# Reading a nanobody interface with a RidA family protein

An arginine stands on a helix of our target, a RidA family protein from Streptomyces, offering a positive charge, hydrogen bonds and a long flank to lean against.

Target sequence: MPLDAHGKLVGEGDAVRQARQVVANLEEQLRAVGSGLAHVVATDVYVVSTDPAALSAVWDVVESSGLSTGPHSSTLLGVACLGYTGQLVEITATAVVPEPS

Starting nanobody: EVQLVESGGGLVRAGGSLRLSCAASLRSDSIRIALMGWFRQDPGKEREFVAAILTRSGSTSYPDSVKGRFTISKDNARNAVYLQMNNLKPEDTAVYYCAVDNYDSYSGDGYDYWGQGTQVTVSS

Backbone model:
């Protein structure tokens, strides 16, 4: 979700800024459980748009992030809406949690 | 730190055009700008996103309200961003703000640094 620490939408109307926030939030959530972006094995990217250029702009954010650092499968889809008012981007990730050494 | 200076605002009749410019001055070699954008705000209303451009790829993003009428562009050598506004309407009247977001920080309204704004007024 492209929300700040107070649950407020970051980047209303601004899909690329929302994408940056979602990546930051994913990294934070992964770190909290002992994982990180480099341990992601699957990524699903959803954009509220019918315009492939909008999808490409969001994908450019993902490609320039830590989500691009390891091999994994990725899906990029345009969708009619997302579940939070004003939400234009969602990124979900599946990651392994490395065992403590 | 980043300092932003907007220019190019003014009064124009409906159907006219304006081109806004924004120059960014970086005071640290460690600041890398990831995203540059334009916002606008009417008195008493919330700030509205207008356009953004990714500095690495040049990919752009617009809300439906301005798509096809406004074009954002950049000059990476000058750390500058421009907004070409065509077919202007009275509802485009607002203070327009330039904003930048760097790779490694998040703050406020989602962008790290903001300009002081330039007035655009569209008369019927």
């Amino acid at each position: 979700m492209p929300l700040d620490a107070h649950g407020k939408l970051v980047g209303e109307g601004d899909a690329v800024r929302q994408a940056r926030q979602v990546v930051a939030n994913l990294e934070e959530q992964l770190r909290a459980v002992g994982s990180g972006l480099a341990h992601v094995v699957a990524t699903d990217v959803y954009v509220v748009s019918t315009d492939p250029a909008a999808l490409s702009a969001v994908w450019d954010v993902v490609e320039s992030s830590g989500l691009s650092t390891g091999p994994h499968s990725s899906t990029l889809l345009g969708v009619a809406c997302l579940g939070y008012t004003g939400q234009l981007v969602e990124i979900t990730a599946t990651a392994v949690v490395p065992e403590p050494s | 730190e980043v300092q932003l200076v907007e220019s190019g605002g003014g009064l124009v009749r409906a159907g006219g055009s304006l081109r806004l410019s924004c120059a960014a001055s970086l005071r640290s070699d460690s600041i890398r700008i990831a995203l540059m954008g334009w916002f606008r705000q009417d008195p008493g209303k919330e700030r509205e996103f207008v356009a953004a451009i990714l500095t690495r790829s040049g990919s752009t993003s617009y809300p439906d309200s301005v798509k096809g009428r406004f074009t954002i562009s950049k000059d990476n050598a000058r750390n500058a961003v421009y907004l070409q506004m065509n077919n202007l309407k009275p509802e485009d009247t607002a203070v327009y703000y330039c904003a930048v977001d760097n790779y490694d920080s998040y703050s406020g309204d989602g962008y790290d640094y903001w300009g002081q704004g330039t007035q655009v007024t569209v008369s019927s």

That arginine is R20, one turn from R17. Binder D101, in CDR3, pairs with both, while CDR2 lies along the helix carrying target A57 and D60. Numbering is sequential along each chain.

All structures and outcomes here are computed, and none is measured. Each candidate makes swaps in the reference, the best binder so far.

## L54→K and N102→F

Problem: How does L54→K with N102→F fare against the reference?

Solution: Far worse, by prediction. Binder L54 rests on target A57 and V61, and N102 has a backbone hydrogen bond with target R20, but the candidate cannot be placed reliably. Burying lysine's charge may be costly, though either swap could be responsible.

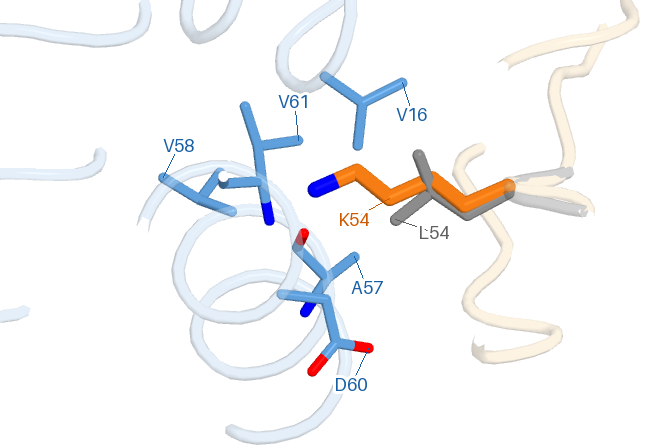
L54→K overlaid on the earlier pose, old side chain gray and new orange, with target A57, D60 and V61 in blue. Here and below, any dashes link polar atoms that lie close in one sampled model; the text counts only contacts that most of the models share.

## N102→I

Problem: Does N102→I bind more tightly or more loosely?

Solution: More tightly, the model says, and it becomes the reference. The backbone hydrogen bond with target R20 gives way to a glancing touch, so the contacts do not explain the gain.

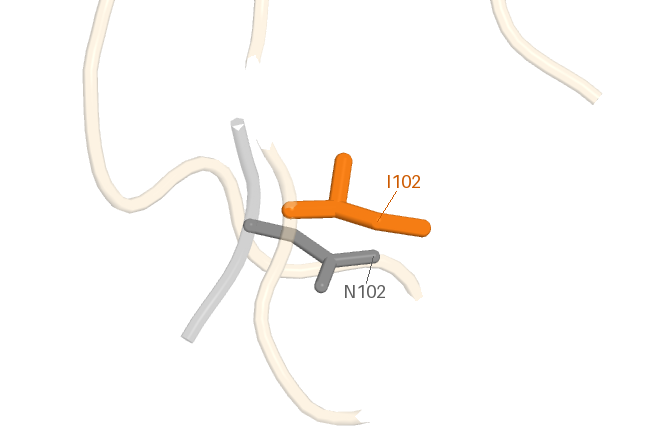
N102→I, with no target residue near enough to draw.

## L35→F and A52→V

Problem: What do L35→F and A52→V do to binding?

Solution: They impair predicted binding. Binder F35 meets target V16, R17 and R20 as leucine does, and V52 firms up a faint contact with target V16. However, binder D101 and Y111 lose their salt bridge and packing with target R17, and binder R56 leaves target S64. Extra bulk may shift the fit.

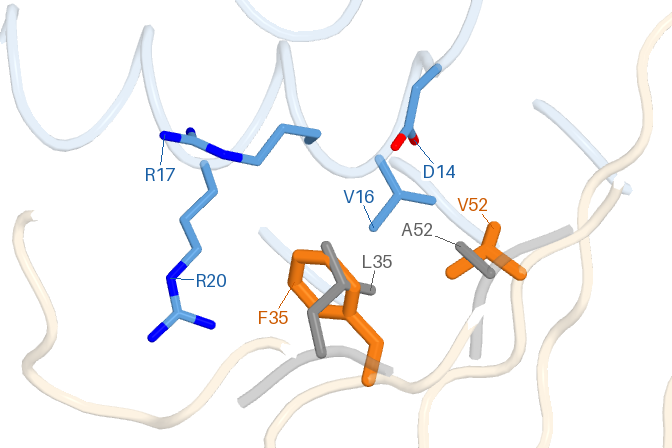
L35→F and A52→V with target D14, V16, R17 and R20.

## S59→I

Problem: What would you anticipate from S59→I?

Solution: A steep predicted decline. Binder S59 lies against target A57 and hydrogen-bonds to D60; with isoleucine, no dependable complex emerges. A purely hydrophobic group probably suits that carboxylate poorly.

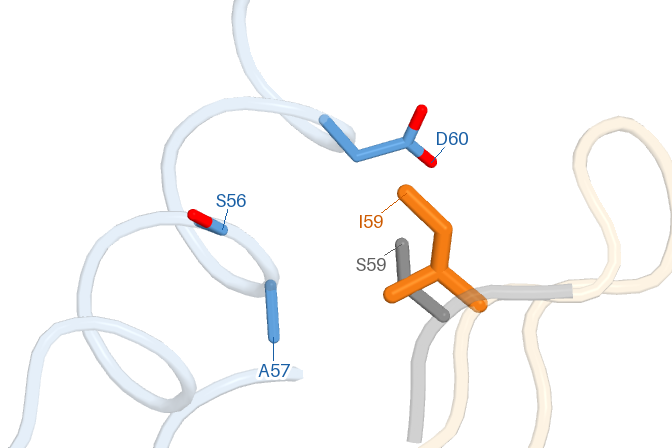
S59→I with target S56, A57 and D60.

## L35→E and I102→L

Problem: What's the verdict on L35→E with I102→L?

Solution: Strongly unfavourable in the model, which finds no convincing fit. In the reference, L35 covers target V16, R17 and R20, while I102 only grazes that last arginine. Charge beside the valine is a plausible culprit, but this pair cannot establish it.

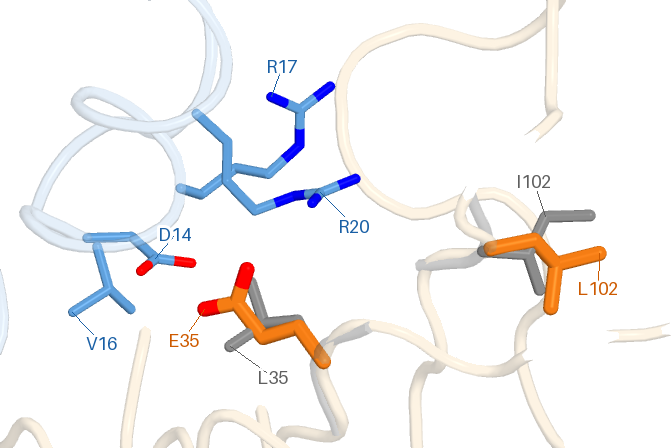
L35→E and I102→L overlaid on the earlier pose, with target V16, R17 and R20.

## S59→L

Problem: How does S59→L fare?

Solution: Far worse, as computed. Leucine, like isoleucine, cannot replace serine's hydrogen bond to target D60, and the docking again becomes uncertain. Two shapes failing alike suggests that the trouble is lost polarity.

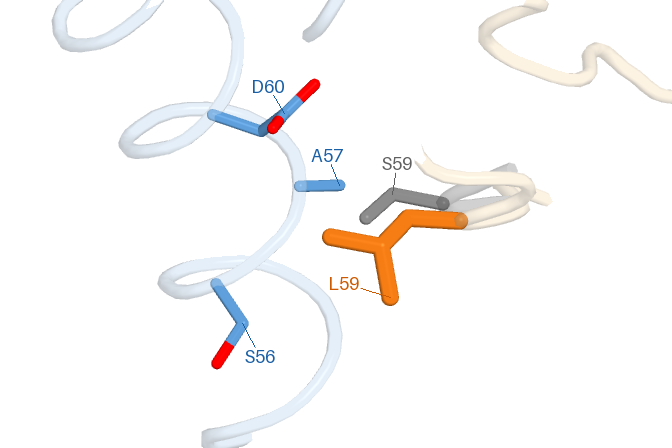
S59→L with target S56, A57 and D60.

## A34→D and G110→A

Problem: Do A34→D and G110→A tighten or loosen binding?

Solution: They are predicted to loosen it greatly, leaving no trustworthy pose. In the reference, A34 brushes target R20, and G110 makes a backbone hydrogen bond with target R17. An acid near arginine sounds attractive, but its effect cannot be separated from losing glycine.

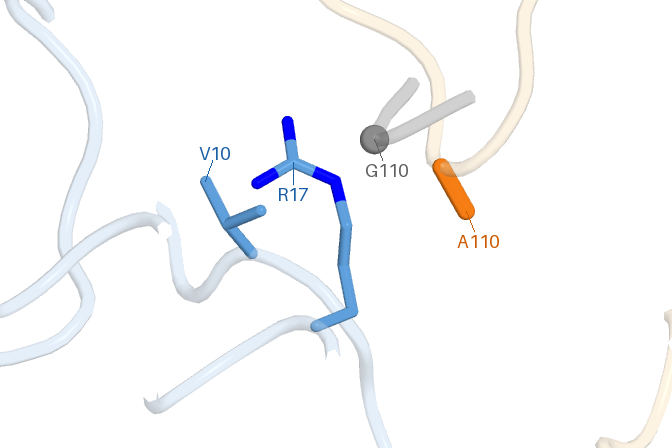
G110→A with target V10 and R17.

## L35→D

Problem: What does L35→D do to binding?

Solution: It severely impairs modelled binding, and no clear arrangement emerges. Although binder L35 touches target R17 and R20, it also covers V16. Hydrophobic packing apparently matters more here than matching the arginines' charge.

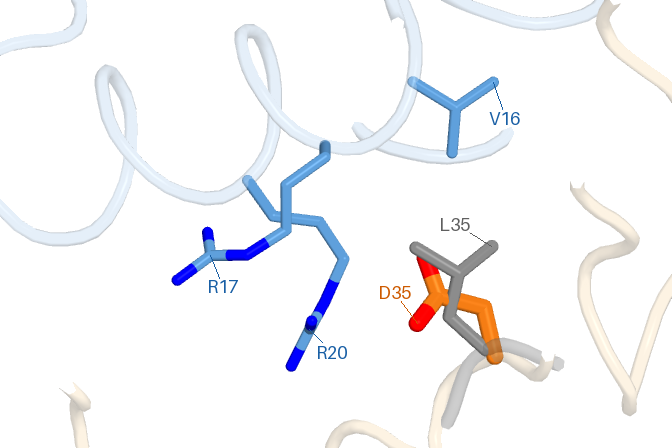
L35→D with target V16, R17 and R20.

## G108→A

Problem: What would you expect from G108→A?

Solution: Essentially no predicted change, so the reference stays. Both residues merely skim target D4, and the added methyl seems to find little to do.

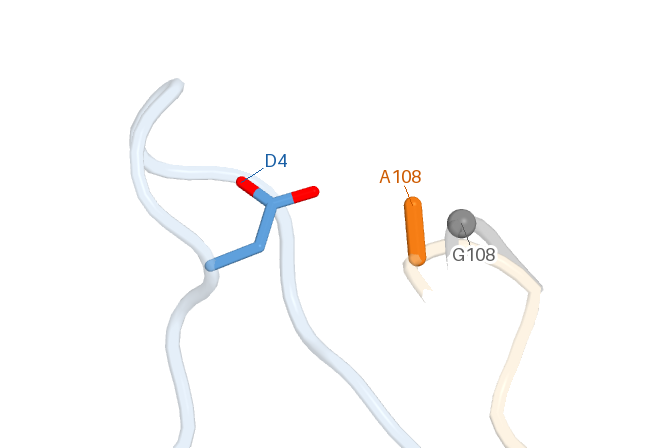
G108→A with target D4.

## L35→I

Problem: What's the verdict on L35→I?

Solution: Favourable: predicted binding improves, and the swap is kept. Isoleucine retains target V16, R17 and R20, while binder A34 settles against target R20 and binder L54 reaches target V16. Branching nearer the backbone may help these neighbours seat.

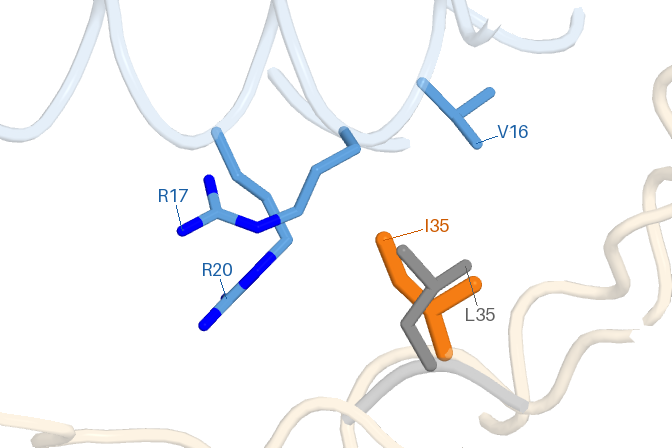
L35→I with target V16, R17 and R20.

## G110→S

Problem: How does G110→S compare with the reference?

Solution: It fares worse in the model. The backbone hydrogen bond with target R17 fades to a slight touch, and binder I35 also loses that arginine. Perhaps this loop needs glycine's small size or backbone freedom.

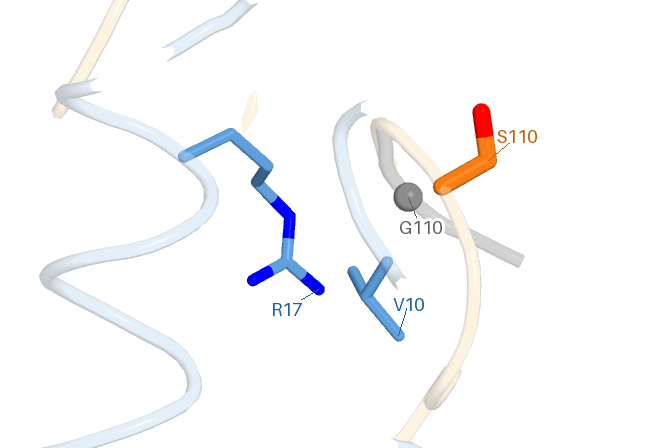
G110→S with target V10 and R17.

## A34→E and I102→E

Problem: With A34→E and I102→E, is binding tighter or looser?

Solution: Much looser, by prediction. Binder E34 turns packing against target R20 into a salt bridge, and E102 keeps the backbone bond to it that I102 shows in the current reference. Binder S105 and Y106 gain contacts too. Yet binder L54 and S61 lose target V16, and binder I35 loses target R17. The new contacts apparently cannot repay that packing.

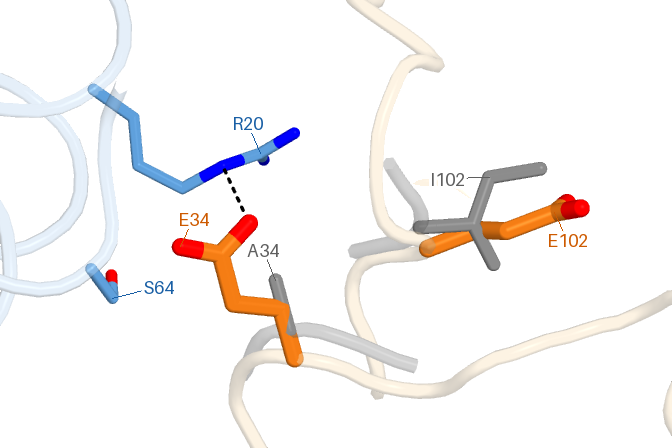
A34→E and I102→E with target R20 and S64.

## S59→R

Problem: What does S59→R do to binding?

Solution: It leaves predicted binding about unchanged and is not kept. Serine's hydrogen bond goes, but arginine lies along target S56, A57 and D60, and binder L54 gains target A57. Bulk therefore seems tolerable here when the side chain is polar.

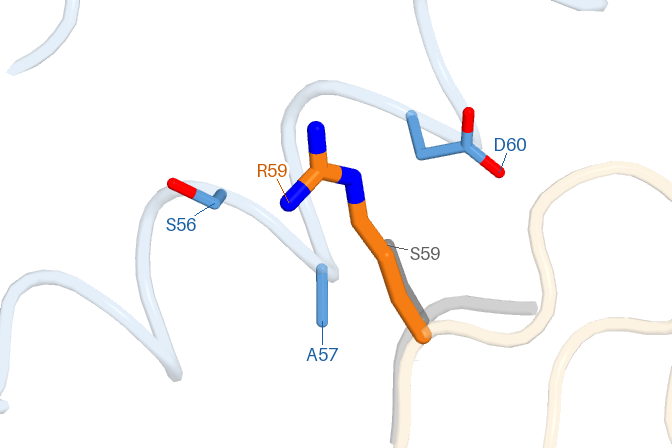
S59→R with target S56, A57 and D60.

## S61→Y and G108→S

Problem: What would you anticipate from S61→Y with G108→S?

Solution: A predicted improvement, and both swaps carry forward. Where binder S61 touches target V16, tyrosine spreads over target D14, A15 and A54. Binder S108 makes fuller contact with target D4, and binder Y106 gains target A24, although binder I35 and D101 lose packing against target R17. Broader coverage may explain the gain, but neither swap is tested alone.

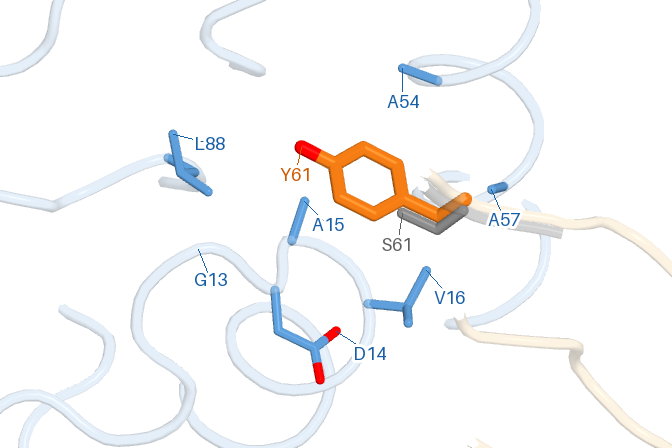
S61→Y with target D14, A15, V16 and A54.

## G110→T

Problem: What's the verdict on G110→T?

Solution: Unfavourable, with weaker computed binding. The backbone hydrogen bond with target R17 survives, but binder Y106 slips off target A24. That bond alone seems insufficient; a side chain here may reshape CDR3.

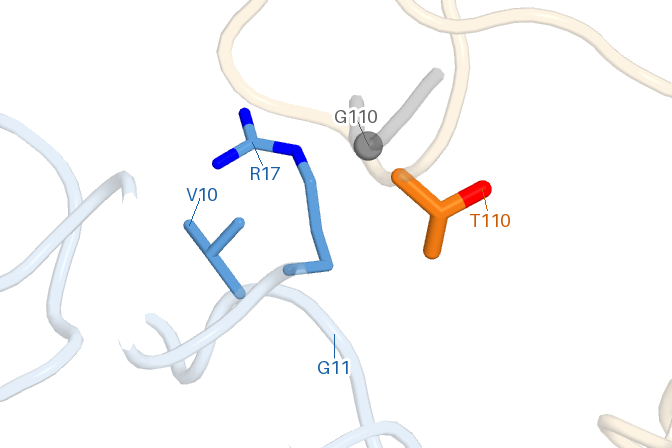
G110→T with target V10, G11 and R17.

## Y103→F and Y106→R

Problem: How does Y103→F with Y106→R fare?

Solution: Worse, by prediction. Either ring at binder position 103 only grazes target R20 and S64. Binder R106 finds no lasting partner where tyrosine rests on target A24, and binder L54 loses target V16. The lost packing is a likely cause, though neither swap is isolated.

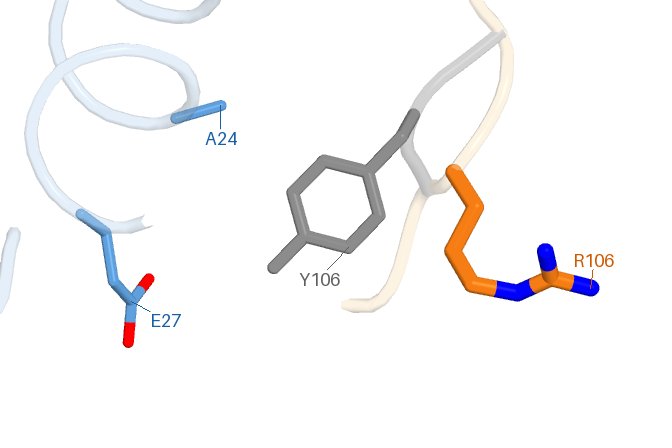
Y106→R with target A24 and E27.

## I102→K and Y106→T

Problem: Do I102→K and Y106→T make binding tighter or looser?

Solution: Looser, in the model. Lysine preserves the backbone bond with target R20, but threonine gives up target A24. Binder L54, R56 and Y111 also lose packing against target V16, S64 and D14, respectively. Suspicion again falls on removing tyrosine, without proof.

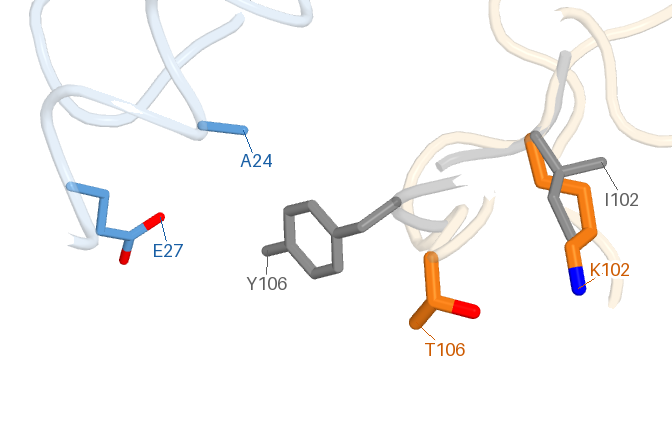
I102→K and Y106→T with target A24 and E27.

## R56→T

Problem: What does R56→T do to binding?

Solution: Predicted binding stays about level, and the reference stands. Threonine drops arginine's contact with target S64 and makes no stable replacement, suggesting that this contact contributes little.

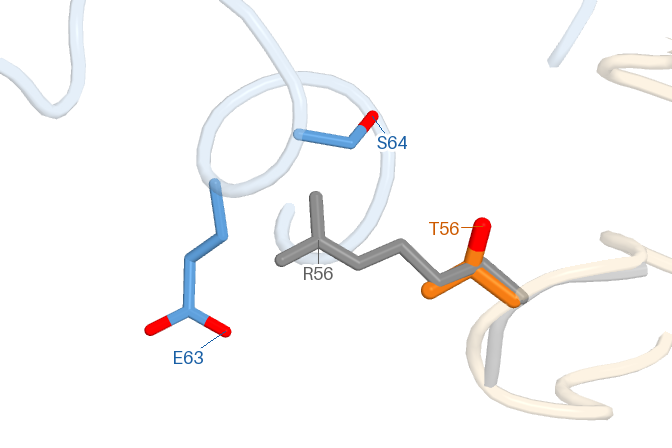
R56→T with target E63 and S64.

## What this target wants

The best design combines L35→I, S61→Y, N102→I and G108→S. Its interface is confidently modelled, and it is predicted to bind far better than the start.

Final sequence: EVQLVESGGGLVRAGGSLRLSCAASLRSDSIRIAIMGWFRQDPGKEREFVAAILTRSGSTYYPDSVKGRFTISKDNARNAVYLQMNNLKPEDTAVYYCAVDIYDSYSSDGYDYWGQGTQVTVSS

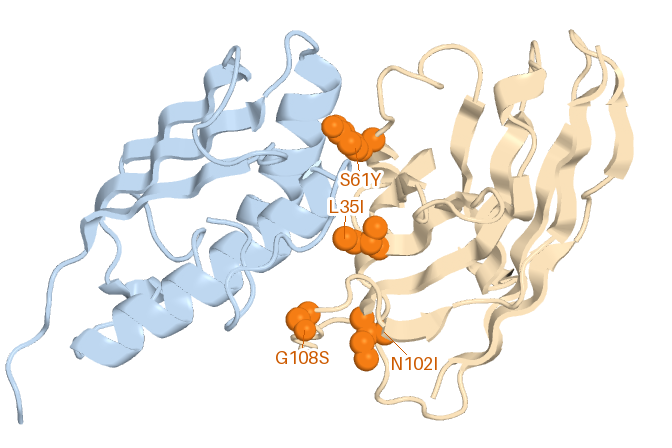
The final complex, target pale blue and binder pale orange, with side chains that differ from the start as orange spheres.

Around target V16, R17 and R20, the predictions favour compact hydrophobic packing backed by polar bonds. Binder position 35 does best with isoleucine, flanked by A34 and L54, while D101 supplies salt bridges to both arginines. Binder I102, S107 and G110 add backbone hydrogen bonds, with isoleucine preferred to asparagine at 102 and glycine preferred at 110.

Near target D60, the predictions favour a polar residue at binder position 59, either serine or arginine. Aromatic rings extend the modelled interface: binder F49, Y61 and Y111 gather around target D14, and binder Y106 covers target A24. Binder K67 pairs with target D51, while binder positions 56 and 108 appear more forgiving.

The predictions argue against acids at binder position 35, purely hydrophobic residues at 59 and added side chains at 110. Less certainly, since the swaps come in pairs, they discourage enlarging 35 and 52 together, putting charge at 54, replacing Y106, or adding acids at 34 and 102 simply because a target arginine is near.